Mutating an antibody Fv against a Methylobacterium DUF6894 domain-containing protein

Target, the DUF6894 domain-containing protein: MSCYYFHFQVGSRLIRDTRGVELAEPGEIINCSEHIAVLLRRRACREPEWKEAIIHVEDKERRFSLFLPIARFAGAIPRLQA

Starting Fv, each chain numbered sequentially: VH: QVQLLQSGAELVRPGASVTLSCKASGYDFTSVFTHWVKQTPVRGLDWIGAFLAGKDAMASNQKVKGRAILTADKSSSTAYMELRSLTSEDSAVYYCTRPGKGGAFYVWGTGTTVTVSS VL: DVLMTQTPLSLPVSLGGQASISCRSSQSLLTSNGNTYLEWYLQKPGQSPKLLIYKVSNRASGVPDRFSGSGSGTDFTLKISRVETEDLGVYYCFQGSSFPFTFGGGTKLEIK

Computed backbone of the complex, before any changes:
Amino acid sequence: MSCYYFHFQVGSRLIRDTRGVELAEPGEIINCSEHIAVLLRRRACREPEWKEAIIHVEDKERRFSLFLPIARFAGAIPRLQA
Amino acid sequence: QVQLLQSGAELVRPGASVTLSCKASGYDFTSVFTHWVKQTPVRGLDWIGAFLAGKDAMASNQKVKGRAILTADKSSSTAYMELRSLTSEDSAVYYCTRPGKGGAFYVWGTGTTVTVSS
Amino acid sequence: DVLMTQTPLSLPVSLGGQASISCRSSQSLLTSNGNTYLEWYLQKPGQSPKLLIYKVSNRASGVPDRFSGSGSGTDFTLKISRVETEDLGVYYCFQGSSFPFTFGGGTKLEIK
């Protein structure tokens, strides 16, 4: 189990995740990001500045980063591995 | 069949930038992460990061933060890695690779040798 | 980072002989979902790496059955029976269980 933080970049604003999510393996980062992107796309319907939001995932020790723009998100993301 | 064809060797000066290419064929390039791996005689193999062209998703090892930029061109099925502010420590062979069954790296590119010298 | 330690660094062997390569990780590679993403790669001189074993013990397509992987947790072994000249090169273990992904330092298999 490792803790990952899901931050949101919305224009010039950075909304930091201070809580984090405990995940079992790398593939779950992608699944979690997909669920969050669906929620953010729903918010973008009401708040247009969110249309270009980027999910920034990092681990607690900042050894890994993932950037996922929600504007291009149109369904399941394949795993980084199996 | 499934292939990853990499660009030719690069001789560059310290402080410059270089862009390496990796042309994919034989599969849906937009639905699979393309990974990049560095190889030197001293350190062996080092994972740099990965890019998913279909979503513009970029995963990276923070050891290369800000110096390795991963992109892709969907229309040509080509992945790119730009290395900025080169030093002699960047002299290496760079591979692209893609996962397959079990998540393992089944297909590897041909490799691109980068030599950084004055 | 998960440190992957291979031993030996160099392994001389007679043709037709047997080889055993160890890989130890600085933390367990067993995930909470029950997966262990431990892989073995061979790089022959002048070639790109080639997958041999994935998920500890599964041979990749086209890999002869004289290659076998075993282990769990932090300790893993690649065994090669009846070594042939085509087996010569550098063997790397790799973990995909935790970011960032990491490789072992390599084991060079060479003829006595």

All structures and binding outcomes were computed predictions, not measurements.

Round 1 mutant: light-chain T31V+Y37V; predicted classification: strongly affinity-reducing. Both CDR-L1 residues had hydrogen-bonded to target Glu25, and valine has no hydroxyl to offer a carboxylate. Losing those bonds was a plausible cause, though the mutant could not be placed reliably on the target. The starting Fv remained the template.

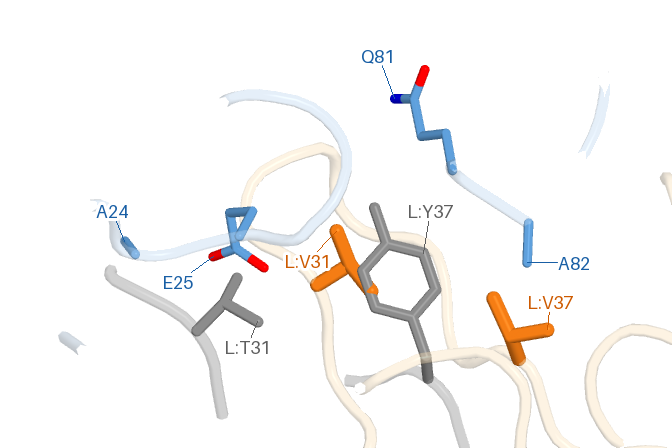
Light-chain T31V+Y37V near target Glu25 and Gln81, with old side chains gray, new ones orange and target residues blue. In every panel, a dashed line is a polar contact in that particular model; only those that persist from model to model count as bonds in the text.

In round 2, engineering in heavy-chain F33L + light-chain G96M was predicted to give the target a much looser partner. Phe33 in CDR-H1 had packed against target Arg79 and Leu80, and the backbone of Gly96 in CDR-L3 had hydrogen-bonded to target Gln81. No dependable pose emerged, perhaps because leucine covered less surface or methionine crowded the loop.

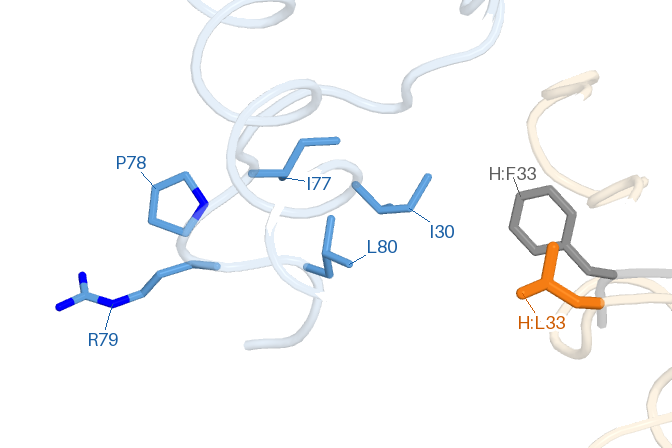
Heavy-chain F33L near target Arg79 and Leu80.

For the round 3 binder, carrying light-chain S32F+F101Y, modelled association was strongly disfavored relative to the template. Ser32 in CDR-L1 had only grazed target Ala24, while Phe101 in CDR-L3 had rested on target Pro26. An added ring at the edge or a buried hydroxyl could have been costly, but the pose was too uncertain to tell.

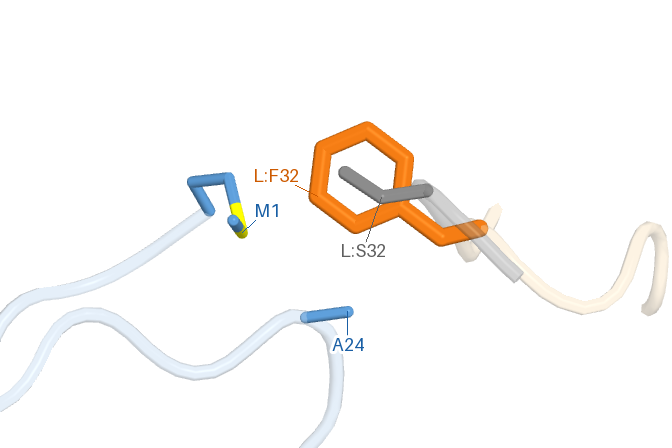
Light-chain S32F near target Met1 and Ala24.

Round 4 mutant: heavy-chain F33V + light-chain S32L; predicted classification: strongly affinity-reducing. Valine was probably too short to replace the ring against target Arg79 and Leu80, and leucine made a peripheral polar position greasy. No reliable complex was obtained.

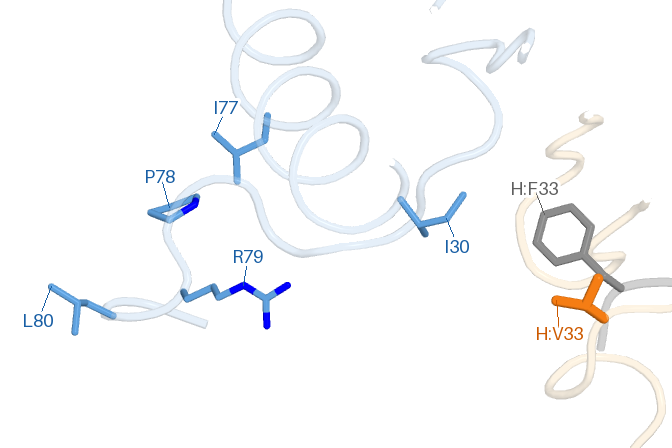
Heavy-chain F33V near target Pro78, Arg79 and Leu80.

With heavy-chain K55E+A57Y in round 5, the target was expected to find the binder a far looser partner. In CDR-H2, Lys55 had skimmed the target around Arg72 to Ile77, and Ala57 had brushed target Leu66 to Leu68. These faint contacts did not explain the loss, and the mutant's placement was unresolved.

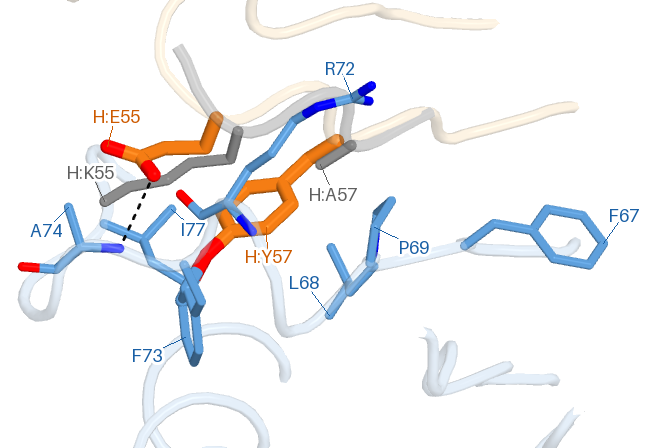
Heavy-chain K55E+A57Y near target Phe67, Leu68 and Arg72.

For the round 6 binder, carrying heavy-chain D56Y + light-chain S98T+F99S, computed association was heavily disfavored. Asp56 in CDR-H2 had formed a salt bridge with target Arg72. In CDR-L3, Phe99 had lain against target Pro26, Ile29, Phe64 and Leu80, while Ser98 had hardly made contact. Removing the charge or the hydrophobic ring may be why no trustworthy pose remained.

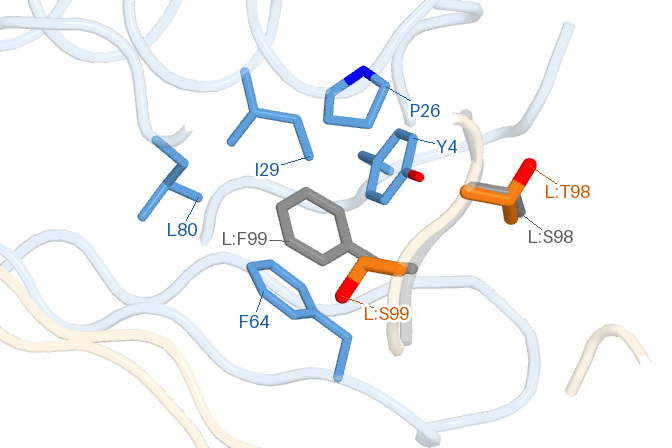
Light-chain S98T+F99S laid onto the earlier design's pose, near target Pro26, Ile29 and Phe64.

Round 7 mutant: heavy-chain F33E + light-chain T31V+F99Q; predicted classification: strongly affinity-reducing. Polar side chains replaced rings that had packed on target Leu80, and the threonine hydroxyl bonded to target Glu25 was removed. The binding mode was uncertain, but each mutation appeared to mismatch its surroundings.

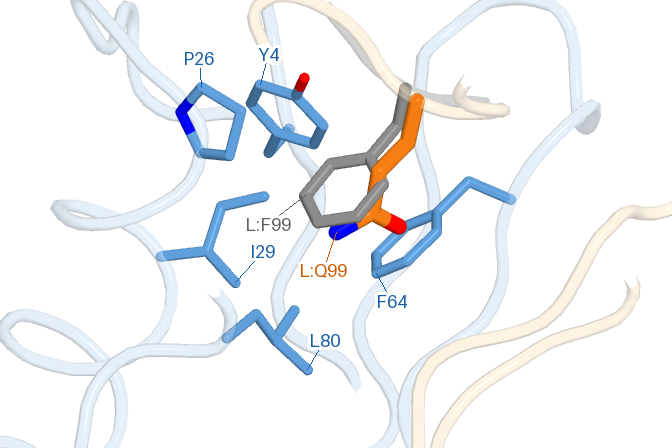
Light-chain F99Q laid onto the earlier design's pose, near target Ile29, Phe64 and Leu80.

In round 8, introducing heavy-chain F33I + light-chain G96A was predicted to make a much looser partner, so the starting Fv was still the template. No credible pose was found. Isoleucine lacked the flat face that had met target Arg79 and Leu80, and even alanine might have disturbed the backbone bond to target Gln81.

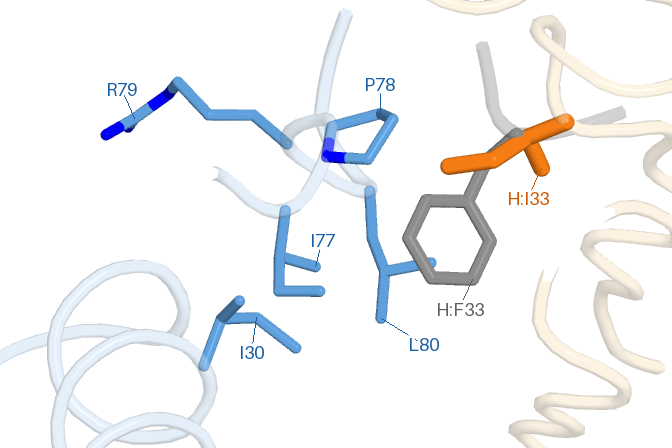
Heavy-chain F33I near target Ile30, Arg79 and Leu80.

For the round 9 binder, carrying heavy-chain K55A + light-chain N33K, predicted association was strongly favored, and it became the template. Asn33 in CDR-L1 had hydrogen-bonded to target Glu25 and Glu28; lysine formed a salt bridge with Glu28 and lay along target Ala24 and Glu25. Heavy-chain Ala55 packed on target Phe73, which the old lysine had only skimmed. A positive charge seemed well matched to the acidic patch, though either mutation could have driven the gain.

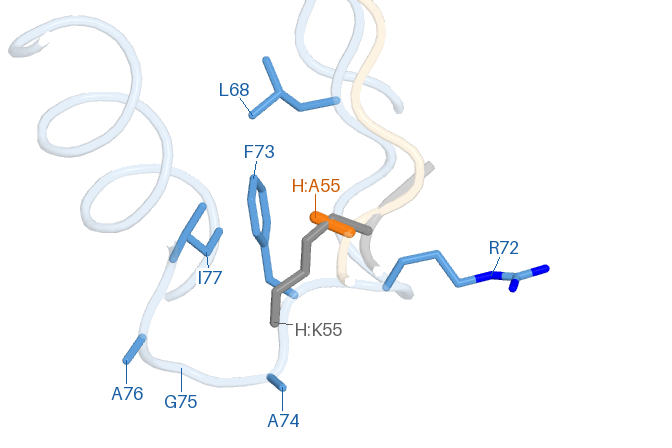
Heavy-chain K55A near target Arg72 and Phe73.

Round 10 mutant: heavy-chain H35V+A57F; predicted classification: strongly affinity-reducing. Phe57 extended alanine's contact with target Leu68 to Ile30, Leu66 and Ile77. However, His35 in CDR-H1 had hydrogen-bonded to the backbone of target Leu80, and valine made no lasting contact. The extra packing apparently failed to repay that loss, or itself strained the fit.

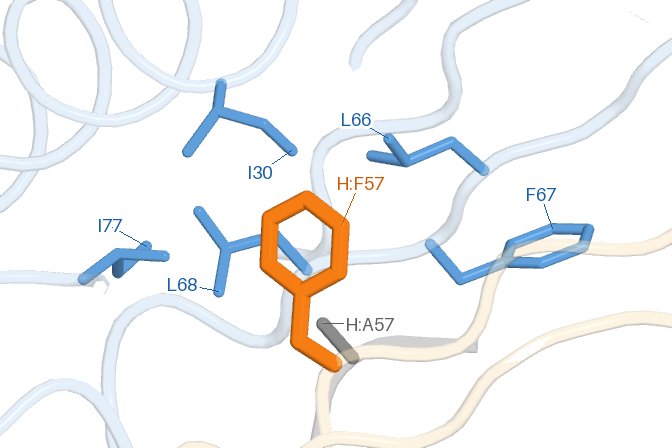
Heavy-chain A57F near target Ile30, Leu66, Leu68 and Ile77.

With heavy-chain S31G+A55Y + light-chain K33N in round 11, the target was expected to find a far looser partner. Heavy-chain Tyr55 added packing on target Arg72 and Ile77 and a hydrogen bond to the target Ala76 backbone, while heavy-chain position 31 stayed marginal. The light-chain reversion traded the salt bridge with target Glu28 for neutral hydrogen bonds, which supported a role for the lysine without isolating it.

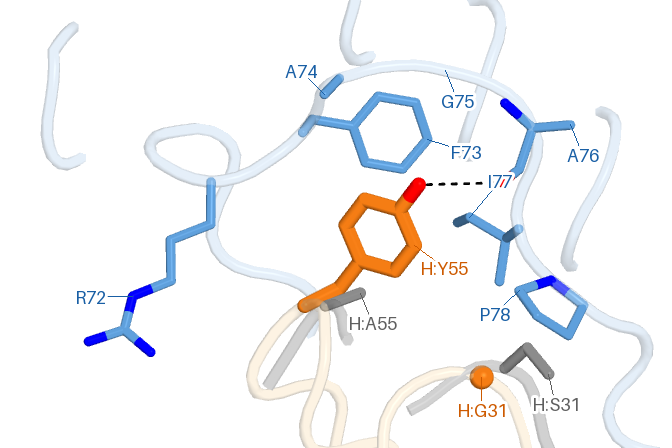
Heavy-chain S31G+A55Y near target Arg72, Phe73, Ala76 and Pro78.

For the round 12 binder, carrying heavy-chain F33W+M58N, modelled association was favored over the template, and both mutations were kept. Trp33 gave up target Ile30 and Arg79 but retained Leu80, packed on Pro78 and hydrogen-bonded to its backbone. Position 58 in CDR-H2 kept its backbone pairing with target Phe67. The indole, an aromatic face with a hydrogen-bond donor, offered a plausible explanation, although it was not tested alone.

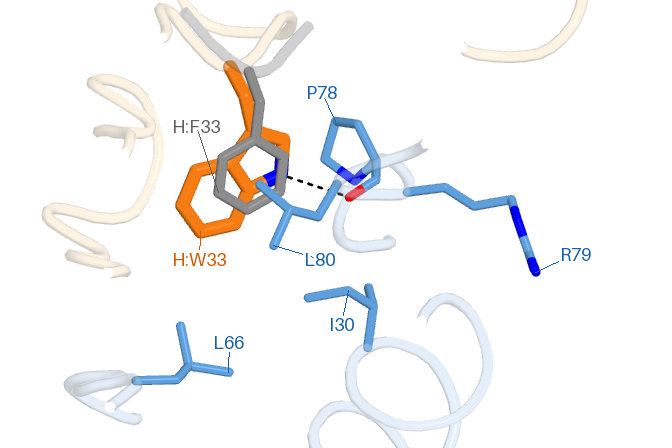
Heavy-chain F33W near target Pro78, Arg79 and Leu80.

Round 13 mutant: heavy-chain A55T+N58M+Y106D; predicted classification: affinity-reducing. Threonine, like alanine, only brushed target Pro69 and Arg72, methionine added packing on target Phe67, and position 106 in CDR-H3 had no steady contact either way. These contacts left the decline unexplained, though elsewhere heavy-chain Gln62 lost packing on target Ser65, and light-chain Phe99 on target Tyr4.

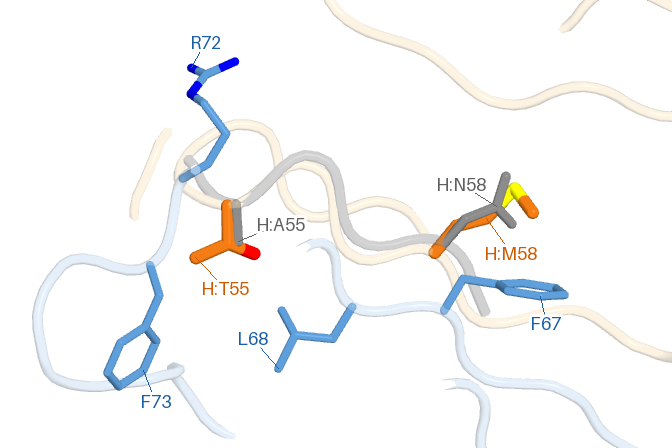
Heavy-chain A55T+N58M near target Phe67, Leu68 and Arg72.

In round 14, engineering in heavy-chain A59L + light-chain Y37S was predicted to yield a looser partner. In CDR-H2, leucine kept alanine's contact with target Phe64 and reached Leu66 and Leu80, but heavy-chain Trp47 came off Phe64. Serine lost tyrosine's hydrogen bond to target Glu25 and its packing on Glu25 and Ala82, suggesting that a hydroxyl here needed the ring's reach.

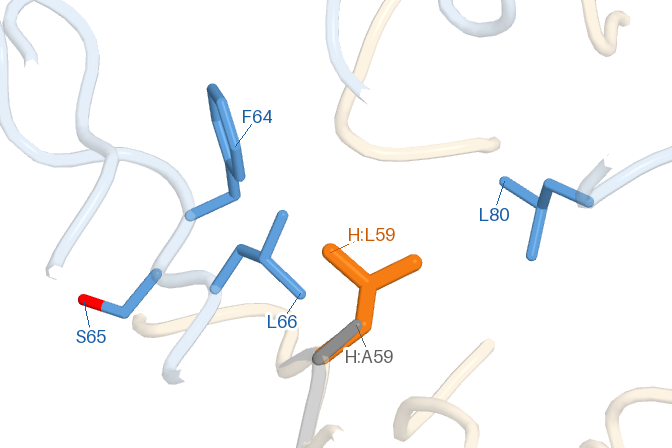
Heavy-chain A59L near target Phe64, Leu66 and Leu80.

For the round 15 binder, carrying heavy-chain S31K + light-chain F99H, computed association was about on par with the template, which was retained. Histidine still packed on target Pro26, Ile29 and Phe64, lost Leu80, and hydrogen-bonded to Tyr4 instead of packing on it, possibly an even trade. Lysine in CDR-H1 merely grazed target Pro78, as serine had.

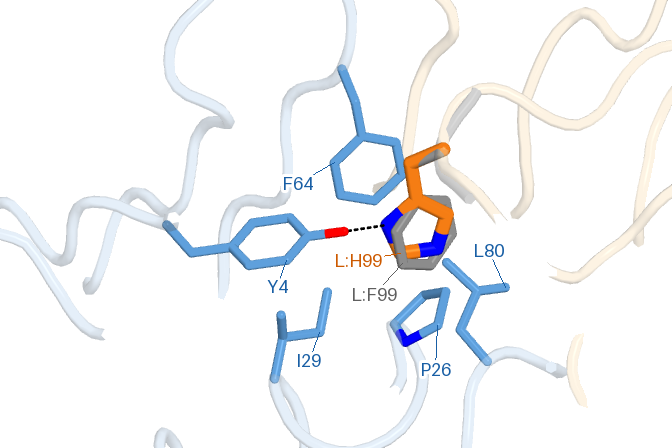
Light-chain F99H near target Tyr4, Pro26, Ile29 and Phe64.

Round 16 mutant: heavy-chain A50M+G102A + light-chain S32R; predicted classification: affinity-enhancing. It became the template. Met50 in CDR-H2 packed on target Leu80 and Arg32 in CDR-L1 on target Met1, where their shorter predecessors had scarcely reached. Ala102 in CDR-H3 lightly touched target Gln81. The longer side chains may have filled gaps, although heavy-chain His35 lost its packing on target Leu80 and no mutation could be credited alone.

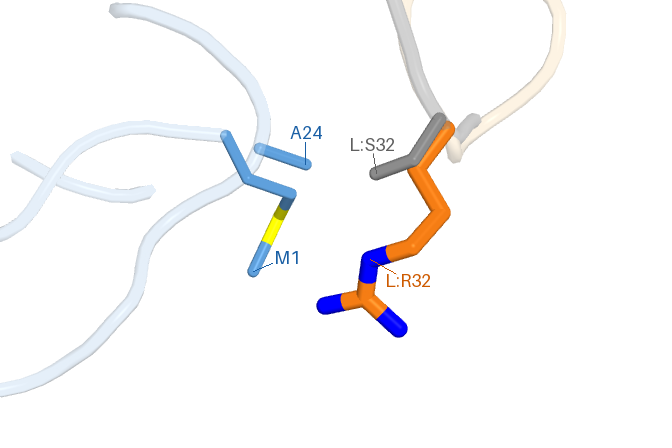
Light-chain S32R near target Met1 and Ala24.

With light-chain R32S+S98R+F101M in round 17, the target was expected to find the binder a looser partner. Returning to serine gave up the packing on target Met1, and methionine failed to hold target Pro26 as phenylalanine had. The new arginine made only glancing contacts, apparently too little to compensate.

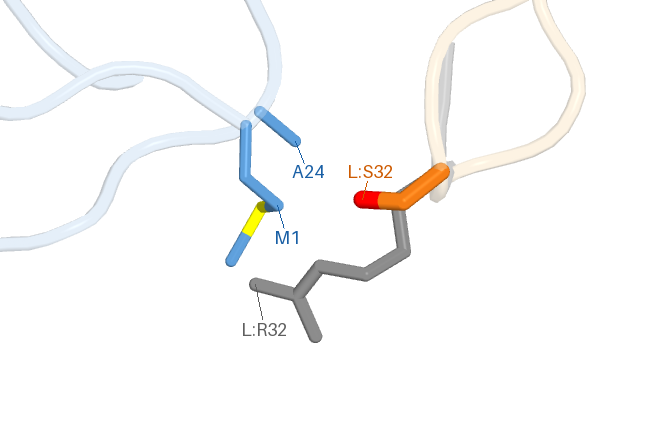
Light-chain R32S near target Met1 and Ala24.

For the round 18 binder, carrying heavy-chain G100M + light-chain F99Y, predicted association was disfavored relative to the template. Methionine in CDR-H3 lost glycine's backbone hydrogen bond with target Ala82, and tyrosine lost contact with target Leu80. Histidine had shed that same contact without net cost, so wider disruption seemed a likelier cause: heavy-chain Trp33 lost its bond to target Pro78, and heavy-chain Met50 and Leu52 lost packing on the same target loop.

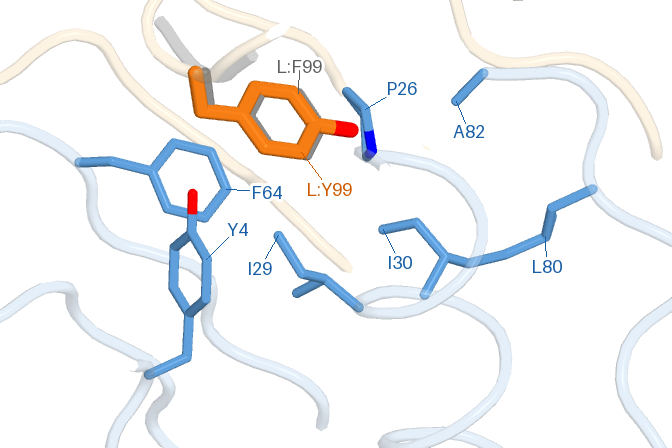
Light-chain F99Y near target Pro26, Ile29, Phe64 and Leu80.

The best design was the round 16 template, predicted to bind far better than the start, with a confidently modelled interface. It carried heavy-chain F33W+A50M+K55A+M58N+G102A and light-chain S32R+N33K.

Final sequence: VH: QVQLLQSGAELVRPGASVTLSCKASGYDFTSVWTHWVKQTPVRGLDWIGMFLAGADANASNQKVKGRAILTADKSSSTAYMELRSLTSEDSAVYYCTRPGKAGAFYVWGTGTTVTVSS VL: DVLMTQTPLSLPVSLGGQASISCRSSQSLLTRKGNTYLEWYLQKPGQSPKLLIYKVSNRASGVPDRFSGSGSGTDFTLKISRVETEDLGVYYCFQGSSFPFTFGGGTKLEIK

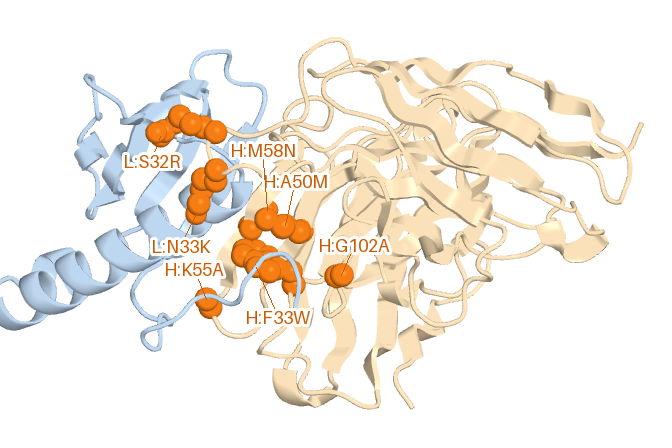
The whole final complex, with the target pale blue, the binder pale orange and side chains that differ from the start as orange spheres.

Overall, the predictions favored hydrogen-bond donors at light-chain Thr31, Asn35 and Tyr37 around target Glu25, a positive light-chain Lys33 beside target Glu28, and a long light-chain Arg32 against target Met1. They favored rings at light-chain 99 and 101 over the hydrophobic patch around target Pro26, and aromatic Trp33 with nonpolar Met50 and Leu52 from the heavy chain against target Ile77, Pro78 and Leu80. The favored design also kept heavy-chain positions 55 and 57 small, heavy-chain Asp56 paired with target Arg72, and backbone bonds from heavy-chain 58, 60 and 62 to target Phe67, Ser65 and Arg63.

The predictions disfavored mutants with a nonaromatic heavy-chain 33, fewer donors for target Glu25, or replacements for heavy-chain Gly100 or light-chain Gly96, and extra bulk in CDR-H2 often added contacts without a net gain. Since every round combined mutations, these preferences for individual positions remained inferences.